The target was a hemerythrin-like domain-containing protein from Actinomycetes, possibly a single domain of it: MTEGEKARLIAWSNEMRAVHERLREALRATRASLREGRCGESATRELLLFCHGFCTALNGHHESEDRTLFPAIAAAYPDLRETLRQLEQDHSMISHLLTGLQASVDRSDPPDTLEQHLEGIAAVMENHFRYEERRLLTVLETLTLDRDLREALGPL

The starting design was a 76-residue minibinder: MSPEEREELARLVAEAFLALEREGVTRRPDGRFTHLEAEYIAFLLRRKARSRGIELSDEEADELMDEIKERVRRRR

Computed backbone of the complex, before any changes:
């Protein structure tokens, strides 16, 4: 009678991979909308909505990790505290880049300006996800944490 | 790549990265670059070289990365 407990143990490593894949998909969709966004104001408005949604999703993911998932890992695996600190620094840098994108969205900047922001974020996001996965996925296979998925990994 | 192109790339990329830092990005206490900071500097270098039509050998890119990091360190 531990299927629920077993599913939660297995869920954390699988769930991090799944959230990262959905964020990769969100970035791809947002970048794809750049081509259409250059075609008129309606398409530009849609591009702005994609950029806003992406900012919200990626920031939310990192905020949830920093607030919920990483403290749980640090408590269970104190030797990872320095690794987690480095990952939080990565989140700070990405959050700053996302603040630039969100400000550009708020100003309704043209697609070329939005593209420059997205290129900068794209340049670092995959490296960060791969590093985080490399350092944490094995630990997440054994982590016991009784928290909601959204609370630990964010809205996607 | 001419010496003038090398100097200009190093200056412009270091200035672009420092502009990012002035907006409040968290730094390591020991002054070293995180992996992500290094990746972003490399991205800025590749983008600026491409926009200028400059092709970088692996050796030239490595030397420029070292120079850019040093310029940033001196001004952090």
């Amino acid at each position: 009678m531990t299927e629920g407990e077993k599913a939660r143990l297995i869920a954390w490593s699988n769930e991090m991979r799944a959230v990262h894949e959905r964020l990769r998909e969100a970035l791809r969709a947002t970048r794809a909308s750049l081509r259409e966004g250059r075609c008129g104001e309606s398409a530009t408005r849609e591009l702005l909505l994609f950029c806003h949604g992406f900012c919200t999703a990626l920031n939310g993911h990192h905020e949830s990790e920093d607030r919920t998932l990483f403290p749980a890992i640090a408590a269970a695996y104190p030797d990872l505290r320095e690794t987690l600190r480095q990952l939080e620094q990565d989140h700070s840098m990405i959050s700053h880049l996302l603040t630039g994108l969100q400000a550009s969205v708020d100003r309704s900047d043209p697609p070329d300006t939005l593209e420059q922001h997205l290129e900068g974020i794209a340049a670092v996001m995959e490296n960060h996800f791969r590093y985080e996965e490399r350092r944490l996925l094995t630990v997440l296979e054994t982590l016991t944490l009784d928290r909601d998925l959204r609370e630990a990994l964010g809205p996607l | 790549m001419s010496p003038e192109e090398r100097e200009e790339l190093a200056r412009l990329v270091a200035e672009a990265f420092l502009a990012l830092e002035r907006e409040g990005v968290t730094r390591r206490p020991d002054g070293r670059f995180t992996h992500l900071e290094a990746e972003y500097i490399a991205f800025l270098l590749r983008r600026k070289a491409r926009s200028r039509g400059i092709e970088l050998s692996d050796e030239e890119a490595d030397e420029l990365m070292d120079e850019i990091k040093e310029r940033v360190r001196r001004r952090r």

The site lay on the target's helices, with M93, I94, H96 and L97 on one side and E119, G120, A123, V124 and N127 on the other. The binder met it with L20 and E23 from helix 1, V25 from the following loop, and L36, E39, Y40 and F43 from helix 2. All structures and binding effects described here were computed; none was measured in a laboratory.

The first trial was E39T, and the predicted outcome was a loss of affinity. On binder helix 2, the glutamate had rested against target N127, whereas the shorter threonine lay against target A123 and V124. Those contacts apparently did not make up for the old one in this setting, and the starting design remained the current lead.

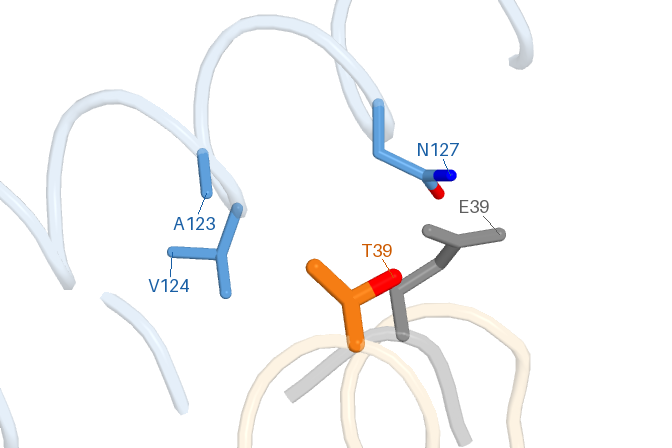
E39T beside target A123, V124 and N127, with the old side chain in gray, the new one in orange and target residues in blue. These views use one predicted model apiece and draw its polar contacts as dashes; some don't hold up in repeat predictions, and the text doesn't count them.

When A19S+E37G+E39T was applied, the modelled binding strengthened greatly. This time T39 hydrogen-bonded to target N127, as did binder H35. Binder R47 reached target Q116 and binder V25 moved from target H96 to S92, while binder E23 lost its hydrogen bond to H96. S19, on helix 1, had no stable contact, and G37, on helix 2, only grazed target M93, as the glutamate had. Removing acidic side chains may have let helix 2 settle better, but no single mutation could be credited. All three were carried forward in the current lead.

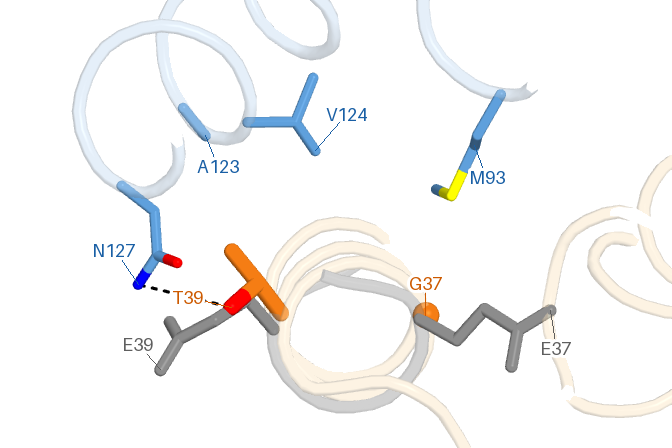
E39T and E37G with target M93, A123, V124 and N127.

In a word, G37L was predicted to be worse, and by a wide margin. The leucine made real contact with target M93, but binder L20 came off that methionine and binder H35 no longer rested on target N127. The added bulk probably disturbed the seating of its neighbors, so the glycine stayed.

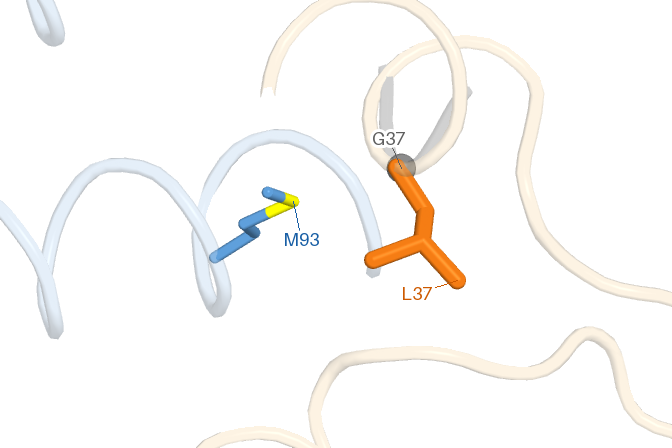
G37L next to target M93.

For R47G, the prediction was a loss of affinity. The arginine, further along helix 2, had lain against target Q116, and glycine had nothing to reach with. The hydrogen bond from binder T39 to target N127 also went. A long cationic side chain plausibly suited this acidic edge of the site, and glycine may have loosened the helix as well. The current lead kept R47.

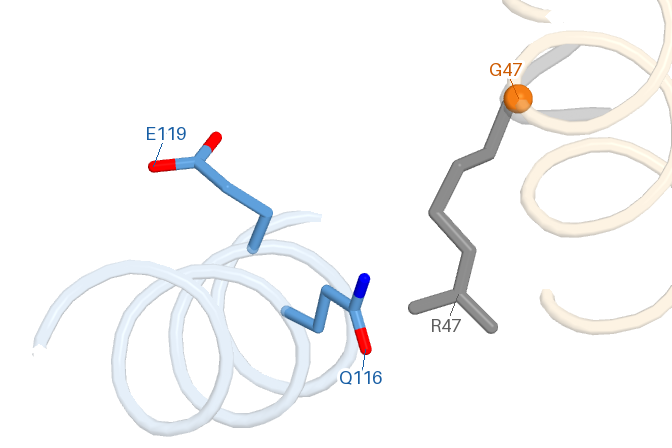
R47G with target Q116 and E119.

With L36F, binding was expected to weaken sharply. The leucine sat in the middle of the interface, among target D90, M93, I94, V124, N127 and H128, and the phenylalanine variant could not be placed reliably on the target. A rigid ring was probably too large for that space, and the mutation was dropped.

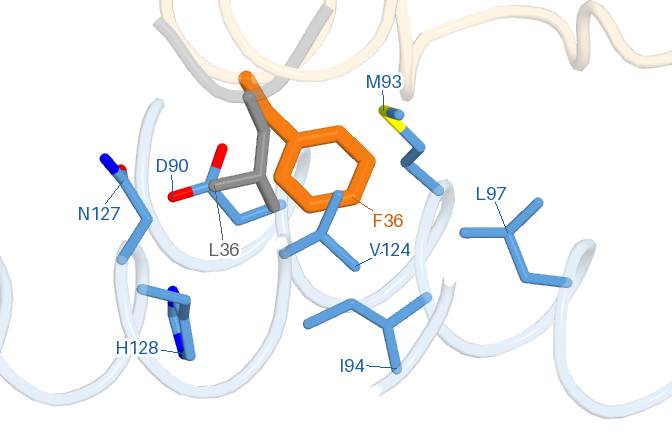
L36F laid onto the earlier design's pose, among target D90, M93, I94, L97, V124, N127 and H128.

Y40N came out far worse in the prediction. One helical turn from binder L36, the tyrosine had covered target M93, L97, G120 and V124, a largely nonpolar patch where the glycine leaves room for a ring. With asparagine there was no trustworthy binding mode, presumably because a small polar amide could not cover that surface. Y40 was retained.

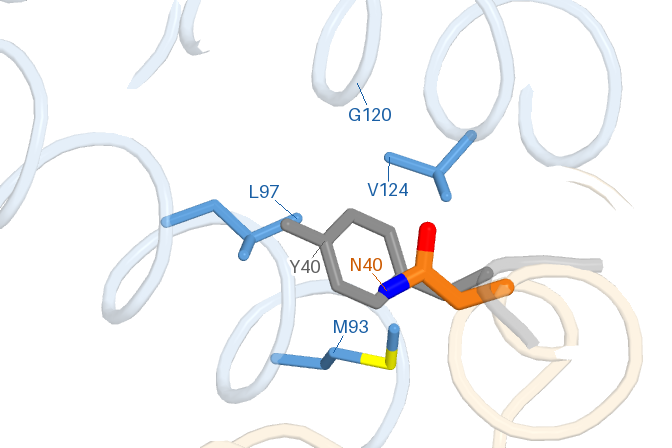
Y40N laid onto the earlier design's pose, facing target M93, L97, G120 and V124.

The next trial, L20P+P29N+L36F, gave a large predicted loss of affinity, with no well-defined complex. Binder L20 had lain across target M93, H96 and L97, and P29 in the loop had touched target R85. Proline could well have disrupted helix 1, but L36F had been just as disruptive alone, so the trial said little about the other two mutations. None was kept.

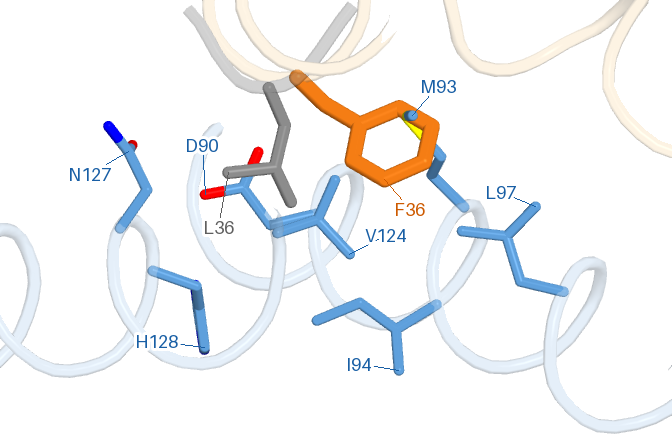
L36F from L20P+P29N+L36F, laid onto the earlier design's pose near target D90, M93, I94, V124 and H128.

When T26S was introduced, the computed binding strengthened. Both threonine and serine only brushed target Q89 and M93 from the loop, and the differences lay elsewhere. Binder S19 gained a hydrogen bond to target H96 and binder V25 a backbone hydrogen bond to target Q89, although the bond from binder T39 to target N127 was lost. Removing the methyl group may have let the loop relax against the target. This variant became the current lead.

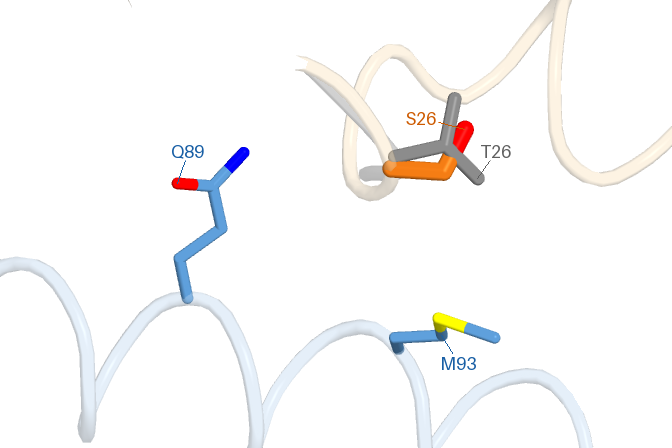
T26S near target Q89 and M93.

The modelled verdict on V25T was much worse. Threonine still met target S92 and M93, as valine had, but the backbone hydrogen bond to target Q89 passed from this loop residue to binder G24. Around target H96, binder S19 lost its hydrogen bond, R22 moved in, and L20 traded its packing on H96 and M93 for a backbone hydrogen bond. Since the two side chains are similar in shape, the likely culprit was a hydroxyl where a methyl had suited the surface. Valine stayed.

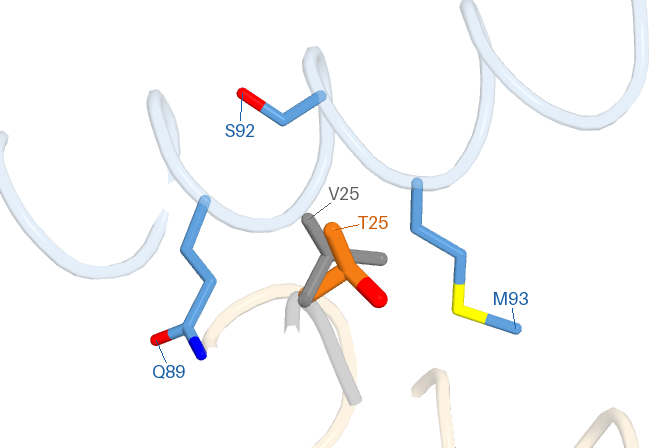
V25T with target Q89, S92 and M93.

For L36Y+G37R+F43I, the predicted outcome was a steep loss of affinity, and the binder found no convincing position. All three mutations lay on helix 2. They put a ring in the space that binder L36 had filled, added a long side chain beside target M93, and removed the ring that had covered target Q116, E119 and G120. The first two echoed earlier crowding, but the blame could not be divided, and the current lead stood.

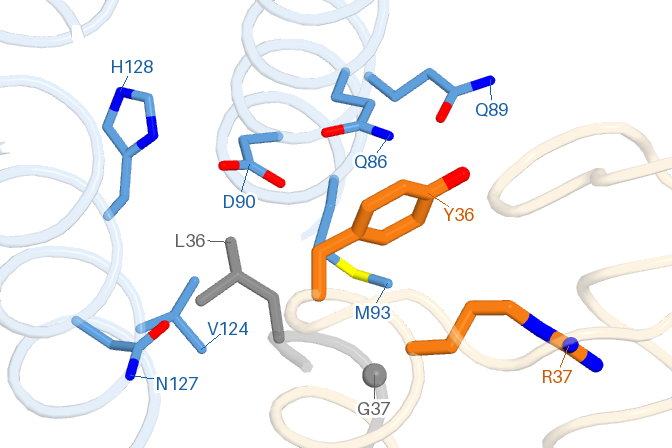
L36Y and G37R with target Q86, Q89, D90, M93, V124, N127 and H128.

With R27V in place, binding was predicted to weaken greatly. The loop arginine had made a backbone hydrogen bond to target Q89, whereas valine made no lasting contact. Binder V25 lost its own bond to Q89, and binder S19 and L20 let go of target H96 and L97, respectively. Binder H35 picked up target D90 and Y131, which suggested that the binder had shifted. The mutation was discarded.

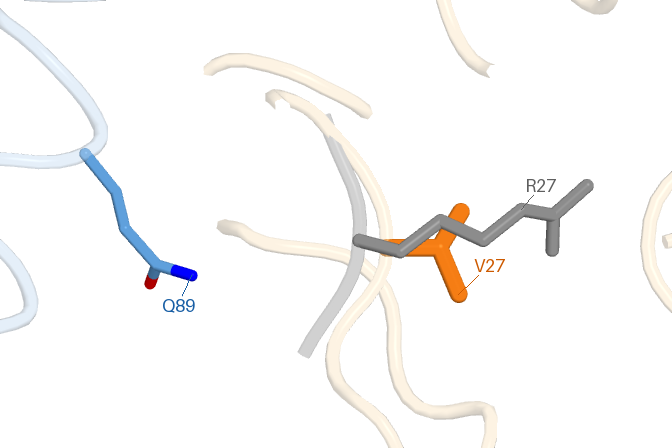
R27V beside target Q89.

If I had to sum up the prediction for F43Y in a word, it would be neutral. The ring stayed over target E119 and G120, exchanged target Q116 for A123, and added a hydrogen bond to the G120 backbone. That bond may only have repaid the cost of taking the hydroxyl out of water. The current lead kept its phenylalanine.

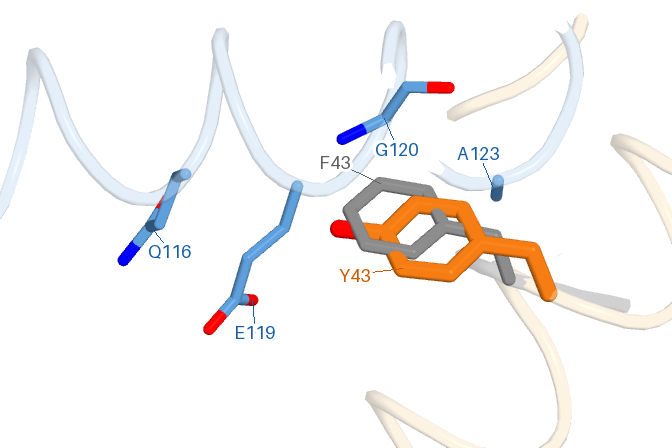
F43Y with target Q116, E119, G120 and A123.

L36M brought a large predicted loss of affinity. Methionine kept most of the leucine's partners, namely target D90, M93, I94, V124 and H128, but missed target N127, and binder H35 lost its hydrogen bond to that residue. Taken with L36F, this suggested that the site needed leucine's compact, branched shape as well as its hydrophobicity. L36 stayed.

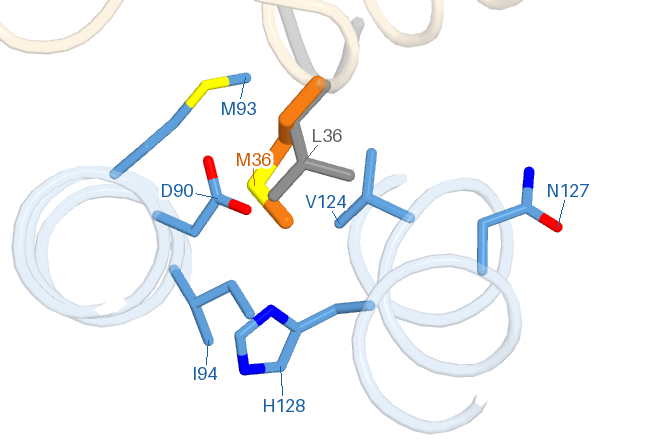
L36M among target D90, M93, I94, V124, N127 and H128.

When G37N was applied, the modelled binding weakened considerably. Like glycine, asparagine hardly met target M93, yet its surroundings rearranged. Binder S19 and E23 left target H96, and binder L20 left target M93, while binder V25 gained H96 and binder H35 gained target D90. Polar and nonpolar replacements had now both dislodged L20 from M93, which pointed to a lack of room, so glycine was kept.

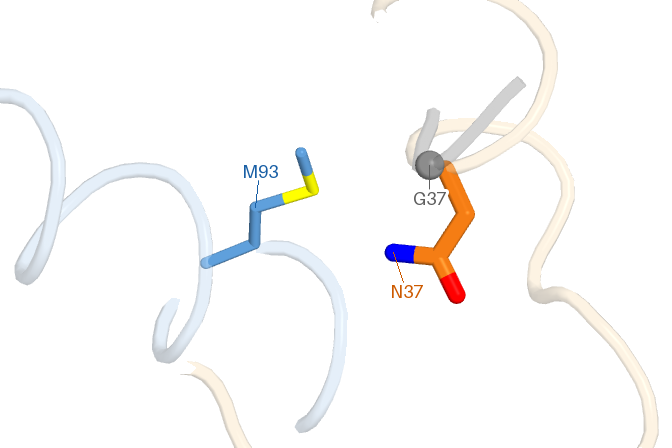
G37N next to target M93.

Conservative as it looked, R27K was predicted to be far worse. Lysine preserved the backbone hydrogen bond to target Q89, but binder S19 lost target H96, and binder L20 lost target M93 and L97. New contacts from binder E23 and V25 to H96, and from binder S26 to Q89, did not compensate. The backbone bond therefore could not explain both mutations at this position; perhaps the arginine side chain helped hold the loop and helix 1 in place. It was retained.

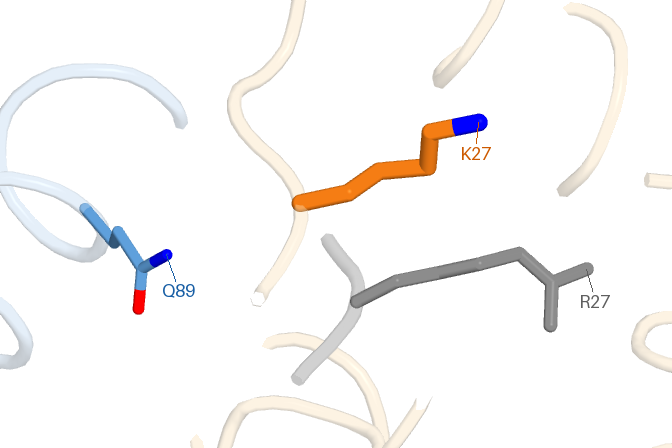
R27K beside target Q89.

For F43R, the computed outcome was a severe loss of affinity, with no dependable placement of the binder. An arginine might have been expected to pair with target E119, but it replaced a ring lying over that residue, Q116 and G120. As tyrosine had been tolerated, the position seemed to favor a flat aromatic surface over a flexible charge. F43 stayed.

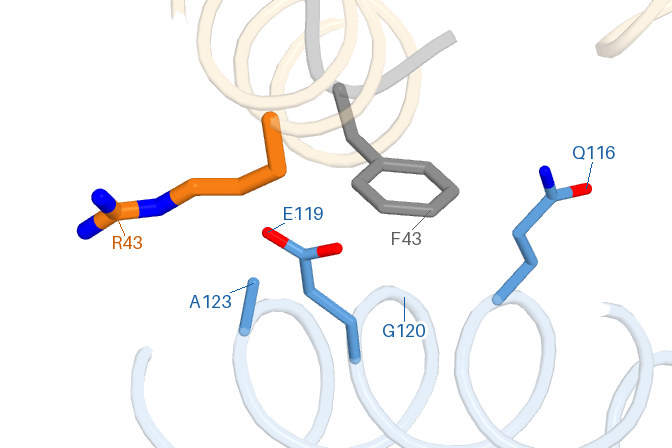
F43R with target Q116, E119, G120 and A123.

With S51D, binding was expected to strengthen. Neither serine nor aspartate at this helix 2 position made a persistent contact with the target, so the contacts did not explain the gain. The aspartate might have steadied the nearby binder arginines R47 and R50, though that is conjecture. The mutation was carried forward.

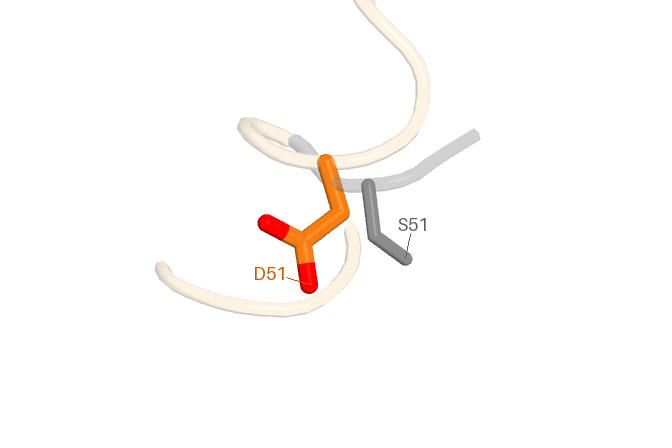
S51D, with no target residue close enough to be drawn.

The best design overall carried A19S+T26S+E37G+E39T+S51D: MSPEEREELARLVAEAFLSLEREGVSRRPDGRFTHLGATYIAFLLRRKARDRGIELSDEEADELMDEIKERVRRRR

It was predicted to bind far better than the start, with a confidently modelled interface. In that model, binder H35 and T39 both hydrogen-bonded to target N127. Binder R47 formed salt bridges with target E115 and E119, and binder R50 formed one with E119.

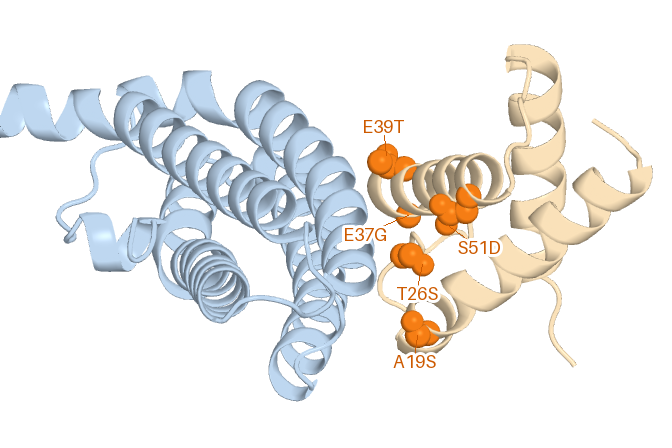
The whole final complex, with the target in pale blue, the binder in pale orange and the side chains that differ from the start as orange spheres.

For this target, the predictions favored a closely fitted nonpolar core on binder helix 2: leucine at 36 against target M93, I94 and V124, tyrosine at 40 over target L97 and G120, and phenylalanine or tyrosine at 43. Beside it, the better models kept binder L20 and V25 on target M93, with arginine at 27 and serine at 26 in a loop whose backbone bonded to target Q89. At the rim they featured binder S19 at target H96, binder H35 and T39 at target N127, and arginine at 47 facing the target's glutamates, although S19 and T39 were favorable only as part of a combination. Aspartate at 51 was favored without touching the target. The changes to avoid were a ring or methionine at 36, added bulk in place of G37, a polar residue at 25, the loss of the ring at 40 or 43, and replacement of R27 or R47.